The target is a fructosamine kinase from Bacteroidota, and the sequence used here may cover just one domain of it. The site is a largely aromatic and aliphatic patch, built from helices and loops, with a strand surface beside it.

Target sequence: MPFARTCIQMNKEAIESLLIHVIGTDVIVNEVRPIGGGNTSRAFAVKSSQGNFFIKTNRAGLVDMFEKEVKNLELLRKVLPSNTPEVVGYGTIDHVSYFILKLIEPGRRVADFWSDFGRTLSELHRVTGNTFGLEYDNYIGSLPQSNKQNSNWVDFFVNERIWPQAKKAEKVLGTEIVGMISKLSDRLPDLLTQSRPTLLHGDLWSGNFTLNQAGTVCLVDPATYYGNREIEIAFTKLFGGFEDEFYAAYSEVLPLDKGFFDTRADIYNLYPLLVHVNLFGGWYVASVRETLKRFV

Starting binder, a helical miniprotein of 75 residues: MTVDEATKKYLKSLDDLDLSFDEAAKLQGKFFDIIQKKFPDLSDADLFKINQKLMRKLGEIAARNLYQRQYRRRR

A model of the two together, with the target as the first chain:
Amino acid sequence: MPFARTCIQMNKEAIESLLIHVIGTDVIVNEVRPIGGGNTSRAFAVKSSQGNFFIKTNRAGLVDMFEKEVKNLELLRKVLPSNTPEVVGYGTIDHVSYFILKLIEPGRRVADFWSDFGRTLSELHRVTGNTFGLEYDNYIGSLPQSNKQNSNWVDFFVNERIWPQAKKAEKVLGTEIVGMISKLSDRLPDLLTQSRPTLLHGDLWSGNFTLNQAGTVCLVDPATYYGNREIEIAFTKLFGGFEDEFYAAYSEVLPLDKGFFDTRADIYNLYPLLVHVNLFGGWYVASVRETLKRFV
Amino acid sequence: MTVDEATKKYLKSLDDLDLSFDEAAKLQGKFFDIIQKKFPDLSDADLFKINQKLMRKLGEIAARNLYQRQYRRRR
Repeated sequence: MPFARTCIQMNKEAIESLLIHVIGTDVIVNEVRPIGGGNTSRAFAVKSSQGNFFIKTNRAGLVDMFEKEVKNLELLRKVLPSNTPEVVGYGTIDHVSYFILKLIEPGRRVADFWSDFGRTLSELHRVTGNTFGLEYDNYIGSLPQSNKQNSNWVDFFVNERIWPQAKKAEKVLGTEIVGMISKLSDRLPDLLTQSRPTLLHGDLWSGNFTLNQAGTVCLVDPATYYGNREIEIAFTKLFGGFEDEFYAAYSEVLPLDKGFFDTRADIYNLYPLLVHVNLFGGWYVASVRETLKRFV
Repeated sequence: MTVDEATKKYLKSLDDLDLSFDEAAKLQGKFFDIIQKKFPDLSDADLFKINQKLMRKLGEIAARNLYQRQYRRRR
């Protein structure tokens, strides 16, 4: 019950008023469907006279997460305008923060969807920057994601990806695992490769893409930054659900060096595993420990 | 029943539920606690494989939530 009391409830009239405010014209809401089926929800699919929308809400004090999600999507849309959702707006109204997209209406999947997806991601990863990180911190899920700029990838990965999550999880992980992380961190200059900073989705797993109307990929829920593209490809492997044609088509454009699939991918996936420890608790610790045993 | 059979049965039971990612993760956390209690001799490697299956299911649930508009249009 205490957790449920912090959730924002939005009835049809409140959503209608919100859309009128954001769009600046009359809106008649025809249907509101909470996402997730729970008794409290912070995401909604909405059908209206002005089109269909996906809306996230939260407490007004947490609007920064939505601001950063808009910034992430704007960076990605500059490169991939047909493969990212269209942002309608974000802000606060009546103690509620909101984030609104046009609802993604999937078309018939194209026959070469996975090859097309691989090529699409390679186009994103061809966009380079001057440093790893961003001018601002953002979020990974509900957790802060530090993006302090650095010209050295291994230093960035250790200081801005691994250790912020490991220190947050310190009590759950225990001193043995934290010690293993420290030992691995000292070895990373010899184990990881350098790259130019490239623009990443930042949270690319099978739950963060869908079909757009053209039947090609639409990337959602980014945690965007400039990084080593290997960390992104690693994450596509962690939960499965990416086909061989995806990797083949990607690699034709941007080859992955020897040792990536055998070794480096598992090292990179310590970051999302630590994030999951912090979001969902100790049952992910076994996955962290099993990965670390391979390298220390 | 083996741990593999129990895991498969549990994961399949989630297919009919309309759960958020967070809700599904909490239910899988409870299942993981139960499976460790019922099968106390599981190795770290066995637990890792079970965790991979649970994480894969979470991805499927998250993708299903993004596709709910498609299912509703078929009604």

Initially, the binder's second and third helices cover target W205, F239, F280, W283 and Y284, while its tail reaches target R33, T210 and V220. All structures and binding changes here come from computation, not experiment. Each trial mutates the incumbent, meaning the best design so far.

## Trial 1: F48I

F48I leaves predicted affinity about the same, so the incumbent stays. On the binder's third helix, isoleucine keeps phenylalanine's contacts with target S287 and E290 and adds A286, while binder D44 loses its salt bridge to target K293. A ring seems dispensable here.

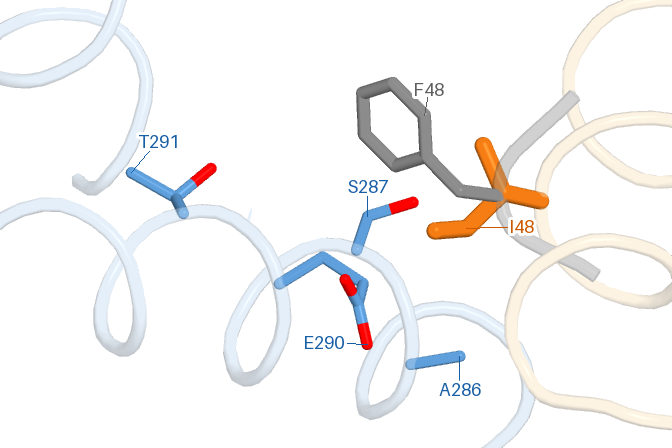
F48I near target A286, S287 and E290, with the old side chain gray, the new one orange and target residues blue. Each close-up shows one of several predicted models, with close polar atoms joined by dashes; the description keeps to bonds found in a majority of the models.

## Trial 2: F48Y

F48Y is expected to enhance affinity and is carried forward. Tyrosine lies against target E290 but leaves S287, and its hydroxyl may suit this polar edge. The binder also repositions, bringing its R56 to target G240, L58 to F239 and the G59 backbone into a hydrogen bond with S206, so the benefit could be indirect.

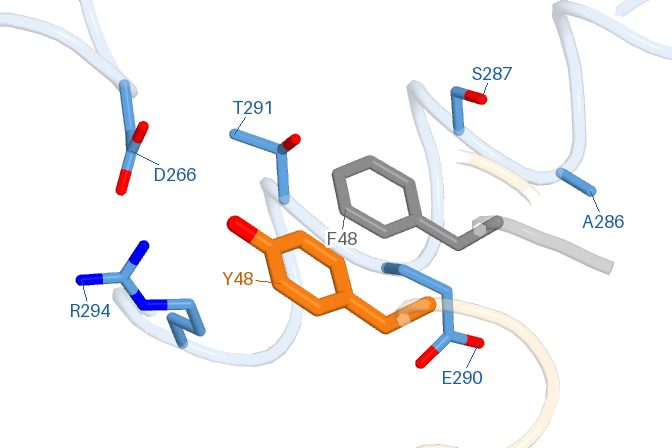
F48Y beside target S287, E290 and R294.

## Trial 3: A45K+M55I

With A45K+M55I, predicted affinity increases, and both mutations are kept. Binder position 55 faces the hydrophobic center: methionine touched target F239, L273 and Y284, and isoleucine trades L273 for L238 and W283 as the binder shifts. K45 only grazes target E290, where alanine had no steady contact. Repacking and charge attraction are both plausible contributors.

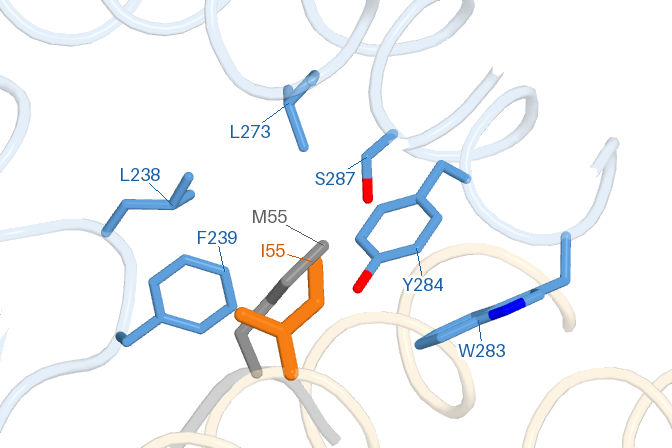
M55I among target L238, F239, W283 and Y284.

## Trial 4: Y48T+I55N

Y48T+I55N is predicted to weaken binding and is dropped. Threonine preserves tyrosine's contacts with target S287 and E290. Asparagine hydrogen-bonds to target Y284 but gives up L238 and W283, and in the shifted complex binder F21 loses target F239 and H276. A polar amide in a greasy pocket is the likelier problem, though it is not tested alone.

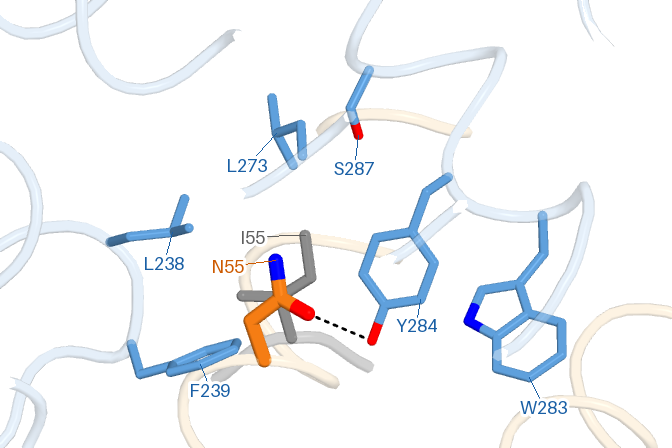
I55N near target L238, F239, W283 and Y284.

## Trial 5: Q28N+L66T

Predicted affinity increases with Q28N+L66T, giving a new incumbent. On the binder's second helix, asparagine meets target W283 just as glutamine did. In the loop before the last helix, leucine's contact with target F209 gives way to threonine's light touch on G207, F209 and T210. The gain may lie elsewhere: binder F32 reaches target A286, R56 reaches F239, and G59 regains its hydrogen bond to S206.

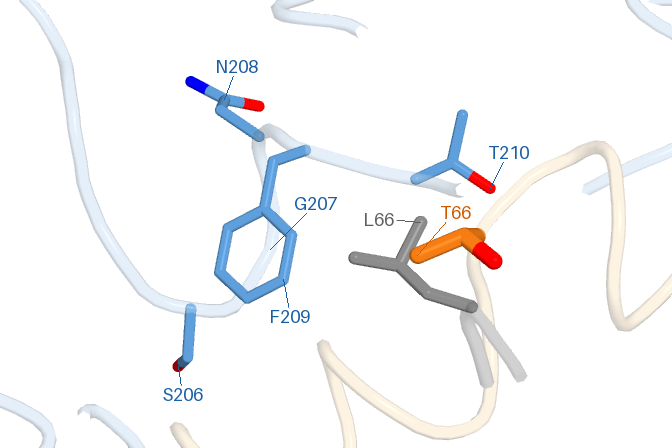
L66T alongside target G207, F209 and T210.

## Trial 6: F21D+L54S

F21D+L54S is expected to reduce affinity sharply and is discarded. Binder F21 had nestled among target W205, F239, H276 and F280, and L54 had covered W283. The variant cannot be placed reliably, so its contacts are unknown. Putting small, polar groups against these rings probably removes essential hydrophobic burial.

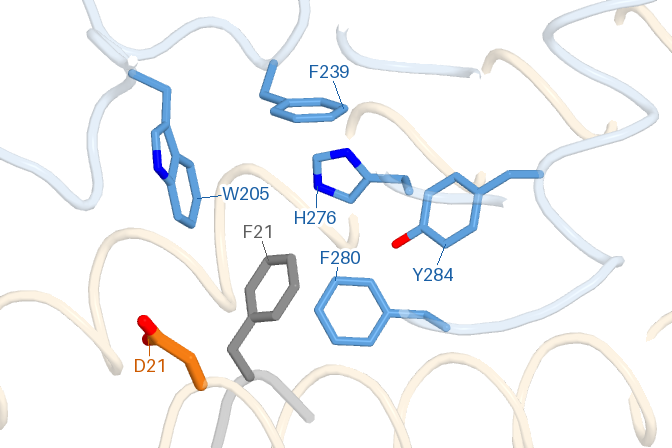
F21D with target W205, F239, H276 and F280.

## Trial 7: L47F+L54Y

For L47F+L54Y, predicted affinity decreases steeply, and the incumbent stands. Binder residue 47 still only brushes target A286, and residue 54 still meets W283. Their neighbors suffer, however: binder F32 loses target A286, I55 loses W283, and N51 loses its hydrogen bond to S287. The bulkier rings may wedge the helices apart.

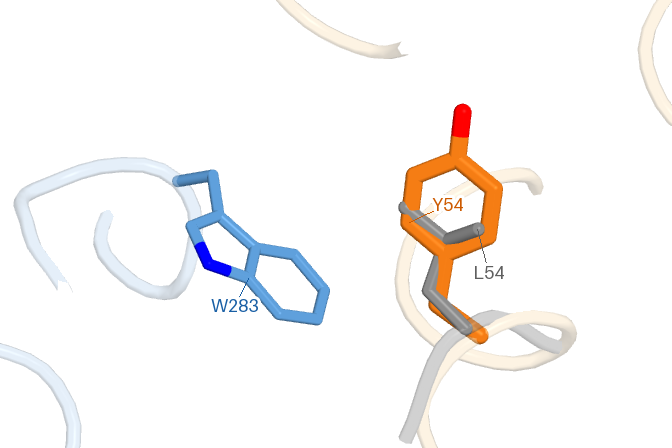
L54Y next to target W283.

## Trial 8: D22E+A62G

D22E+A62G is predicted to strengthen binding, and the pair joins the incumbent. Glutamate stays against target F280, replacing aspartate's hydrogen bond to the N39 backbone with simple contact. Alanine had rested on target W205, whereas glycine skims W205, S206 and G207. Losing the methyl may let the third helix settle closer: the binder moves, its A63 meets target S206, and its R69 forms a salt bridge with D221.

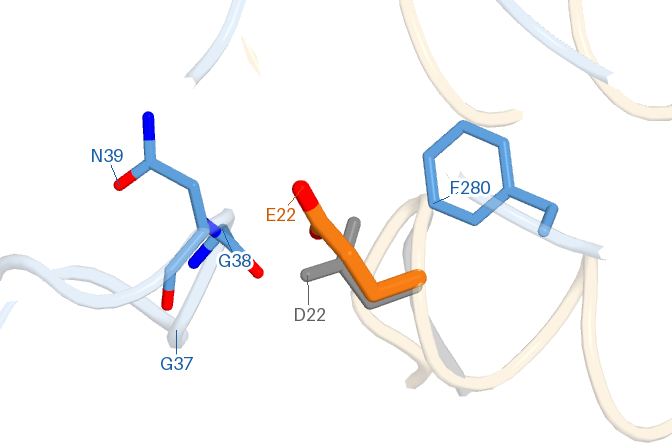
D22E beside target N39 and F280.

## Trial 9: F32Y+I55F

A large decrease in predicted affinity follows F32Y+I55F, so neither is kept. Tyrosine gains a hydrogen bond to target E290 but loses phenylalanine's contact with W283. F55 retains isoleucine's partners and adds target L273 and S287, while binder T66 and Q70 lose interactions farther away. Despite the added contacts, the larger ring may overfill the pocket, or the new hydroxyl may pull residue 32 out of place.

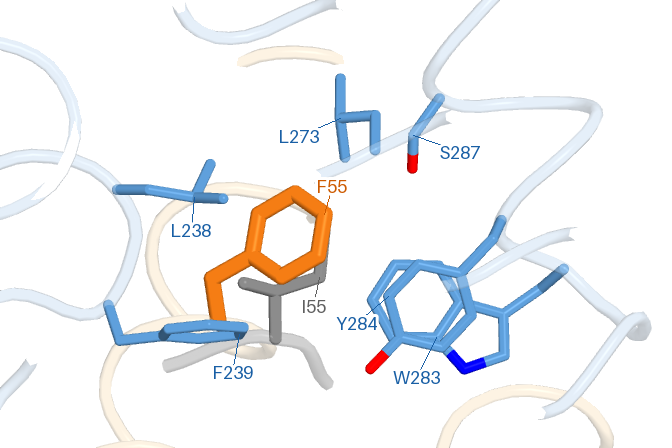
I55F among target F239, L273, W283, Y284 and S287.

## Trial 10: Q70W

Q70W is expected to have little effect on affinity and is not adopted. In the binder's last helix, glutamine made hydrogen bonds with target R33 and the I104 backbone. Tryptophan instead spreads over target F54, L101, I104, T210 and V220. The added hydrophobic burial may merely offset the lost polar bonds.

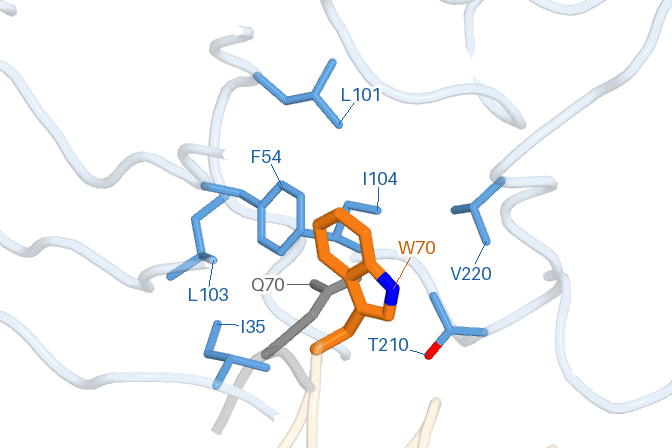
Q70W facing target F54, L101, I104, T210 and V220.

## Trial 11: L58V+T66N

Predicted affinity holds roughly steady with L58V+T66N, and the incumbent remains. The shorter valine keeps target F239 but no longer reaches W283. Asparagine preserves threonine's hydrogen bond to the target G207 backbone while losing T210. Binder Y67 picks up target I35 and F54, perhaps compensating for the loss of the salt bridge from binder R69 to target D221.

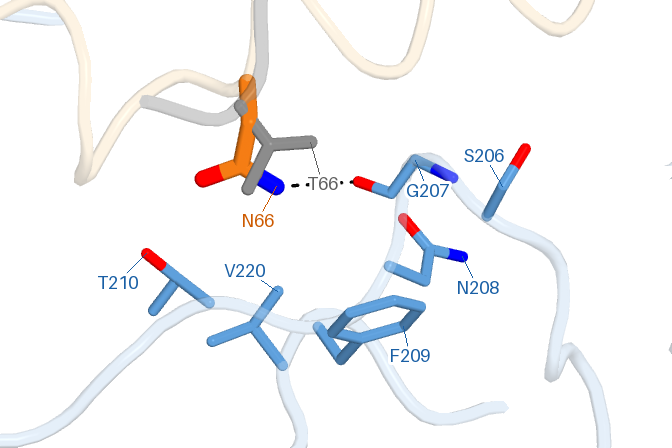
T66N near target G207 and T210.

## Trial 12: S20P+Y71S

S20P+Y71S makes no clear difference to predicted affinity and is set aside. In a binder loop, proline rests against target G36 where serine hydrogen-bonded to the G37 backbone. In the tail, tyrosine's contact with target P106 is replaced by serine touching L103 and hydrogen-bonding to E105 and, backbone to backbone, I104. These peripheral positions seem to accept different solutions.

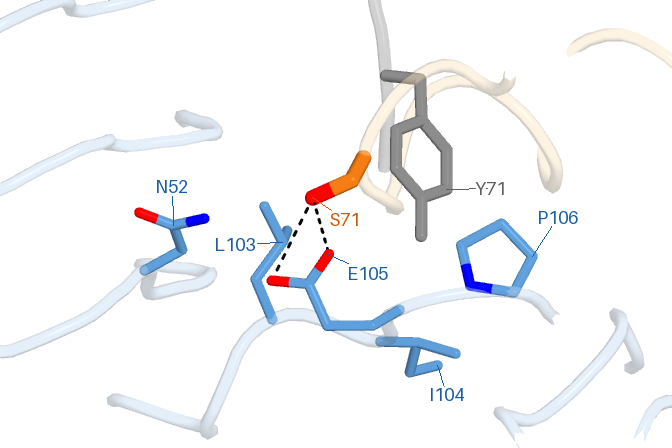
Y71S near target L103, I104, E105 and P106, with the old binder overlaid on the new pose.

## Trial 13: N28L+Q70W

N28L+Q70W is expected to reduce affinity and is not retained. Leucine contacts target W283 as asparagine did, and tryptophan again swaps glutamine's hydrogen bonds for hydrophobic contacts, including target F54 and I104. Since Q70W alone was about neutral on this incumbent, suspicion falls on N28L or the combination. The contacts don't reveal why.

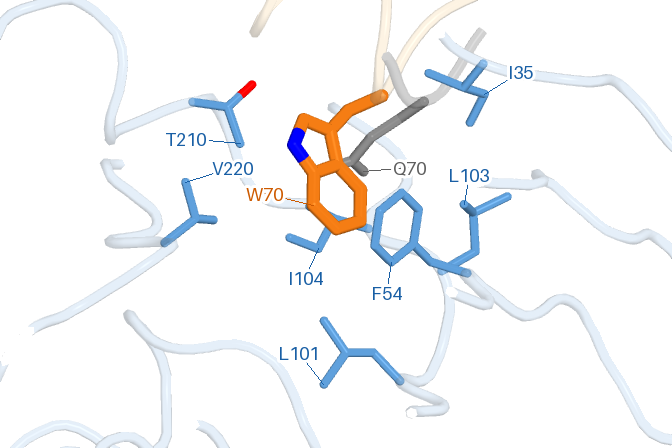
Q70W among target F54, L103, I104 and T210.

## Trial 14: G59I+A63D

G59I+A63D is predicted to weaken binding greatly, leaving the incumbent in place. Both positions face target S206 from the third helix, G59 through a backbone hydrogen bond and A63 through side-chain contact. No trustworthy bound arrangement emerges for the variant. So close an approach probably leaves little room for a branched side chain or a buried charge.

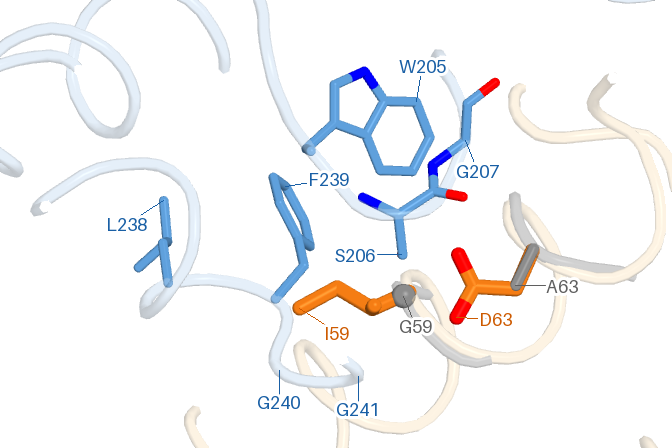
G59I and A63D near target W205, S206 and G207, with the variant overlaid on the earlier design's pose.

## Trial 15: F32M+N51F

Predicted affinity decreases with F32M+N51F, and the variant is dropped. Methionine keeps target W283 but loses A286. Binder N51 had hydrogen-bonded to target S287 and the W283 backbone, which phenylalanine cannot do. Its ring instead contacts target L273, W283, Y284 and S287 while binder I55 loses W283 and Y284, suggesting that the two compete for space.

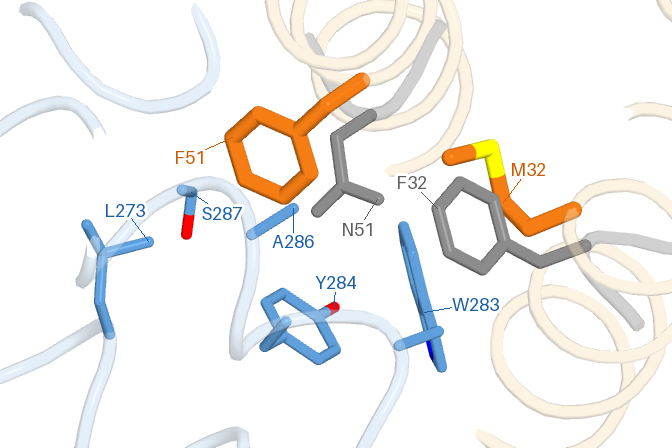
N51F and F32M around target W283, Y284, A286 and S287.

## Trial 16: A25V+G29M

A25V+G29M is expected to reduce affinity, so the incumbent is unchanged. Valine contacts target F280 and W283 but lacks the backbone hydrogen bond that alanine made to W283. Methionine leans on W283, which glycine hardly reached. Extra bulk may hold the second helix away, consistent with distant binder Q70 losing target I104.

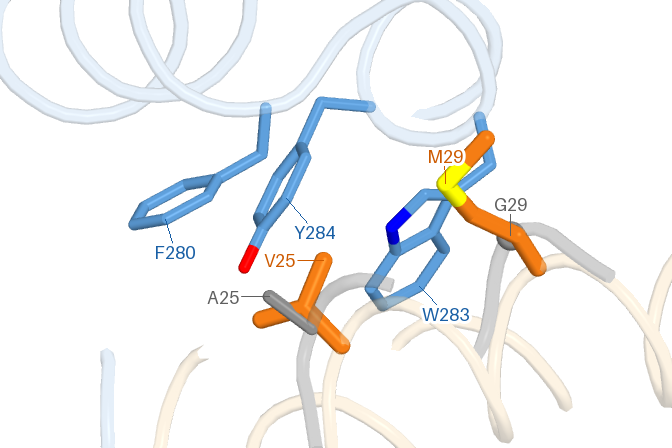
A25V and G29M facing target F280 and W283.

## Trial 17: L58Q+Y71H

L58Q+Y71H is predicted to strengthen binding and becomes the incumbent. Glutamine exchanges leucine's contacts with target F239 and W283 for a hydrogen bond to Y284. Histidine leaves target P106, tyrosine's partner, to hydrogen-bond with R33. Binder R56 also gains a bond to the target K237 backbone. These polar pairings may outweigh the lost G59 hydrogen bond and R69 salt bridge, but neither mutation can be credited separately.

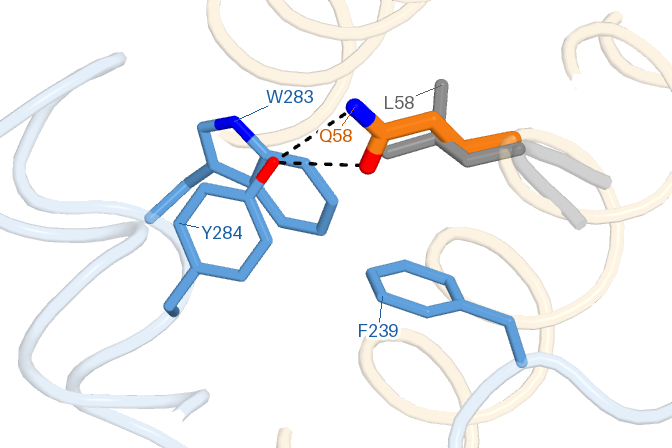
L58Q near target F239, W283 and Y284.

## What the predictions favor

The best design overall carries D22E+Q28N+A45K+F48Y+M55I+L58Q+A62G+L66T+Y71H. Its interface is modelled with confidence, and its predicted affinity is far above that of the start.

Final binder: MTVDEATKKYLKSLDDLDLSFEEAAKLNGKFFDIIQKKFPDLSDKDLYKINQKLIRKQGEIGARNTYQRQHRRRR

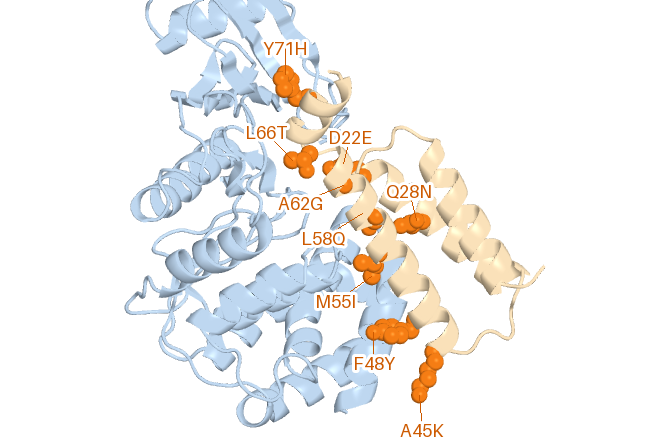
The final complex, with the target pale blue, the binder pale orange and side chains that differ from the start as orange spheres.

The predictions favor a closely fitted hydrophobic center. Binder F21 supplies a ring for target W205, F239, H276 and F280, while F32 and L54 cover W283. A medium-sized aliphatic residue, I55, fits among target L238, F239, W283 and Y284. Small residues are favored where the helices approach closely, at binder positions 25, 29, 59, 62 and 63.

Around that center, the preferred binder side chains are polar: N28 beside target W283, Y48 at E290, N51 bonding to S287 and Q58 bonding to Y284. The tail is more tolerant, with T66 and H71 finding hydrogen-bond partners in target G207 and R33.

Most of these preferences rest on paired mutations, so individual assignments are inferences. Even so, the predictions argue against small polar residues at binder 21, 54 and 55, added rings at 51, 54 and 55, and bulk or charge facing target S206. Extra contacts appear to offer little when they displace neighbors or sacrifice well-placed hydrogen bonds.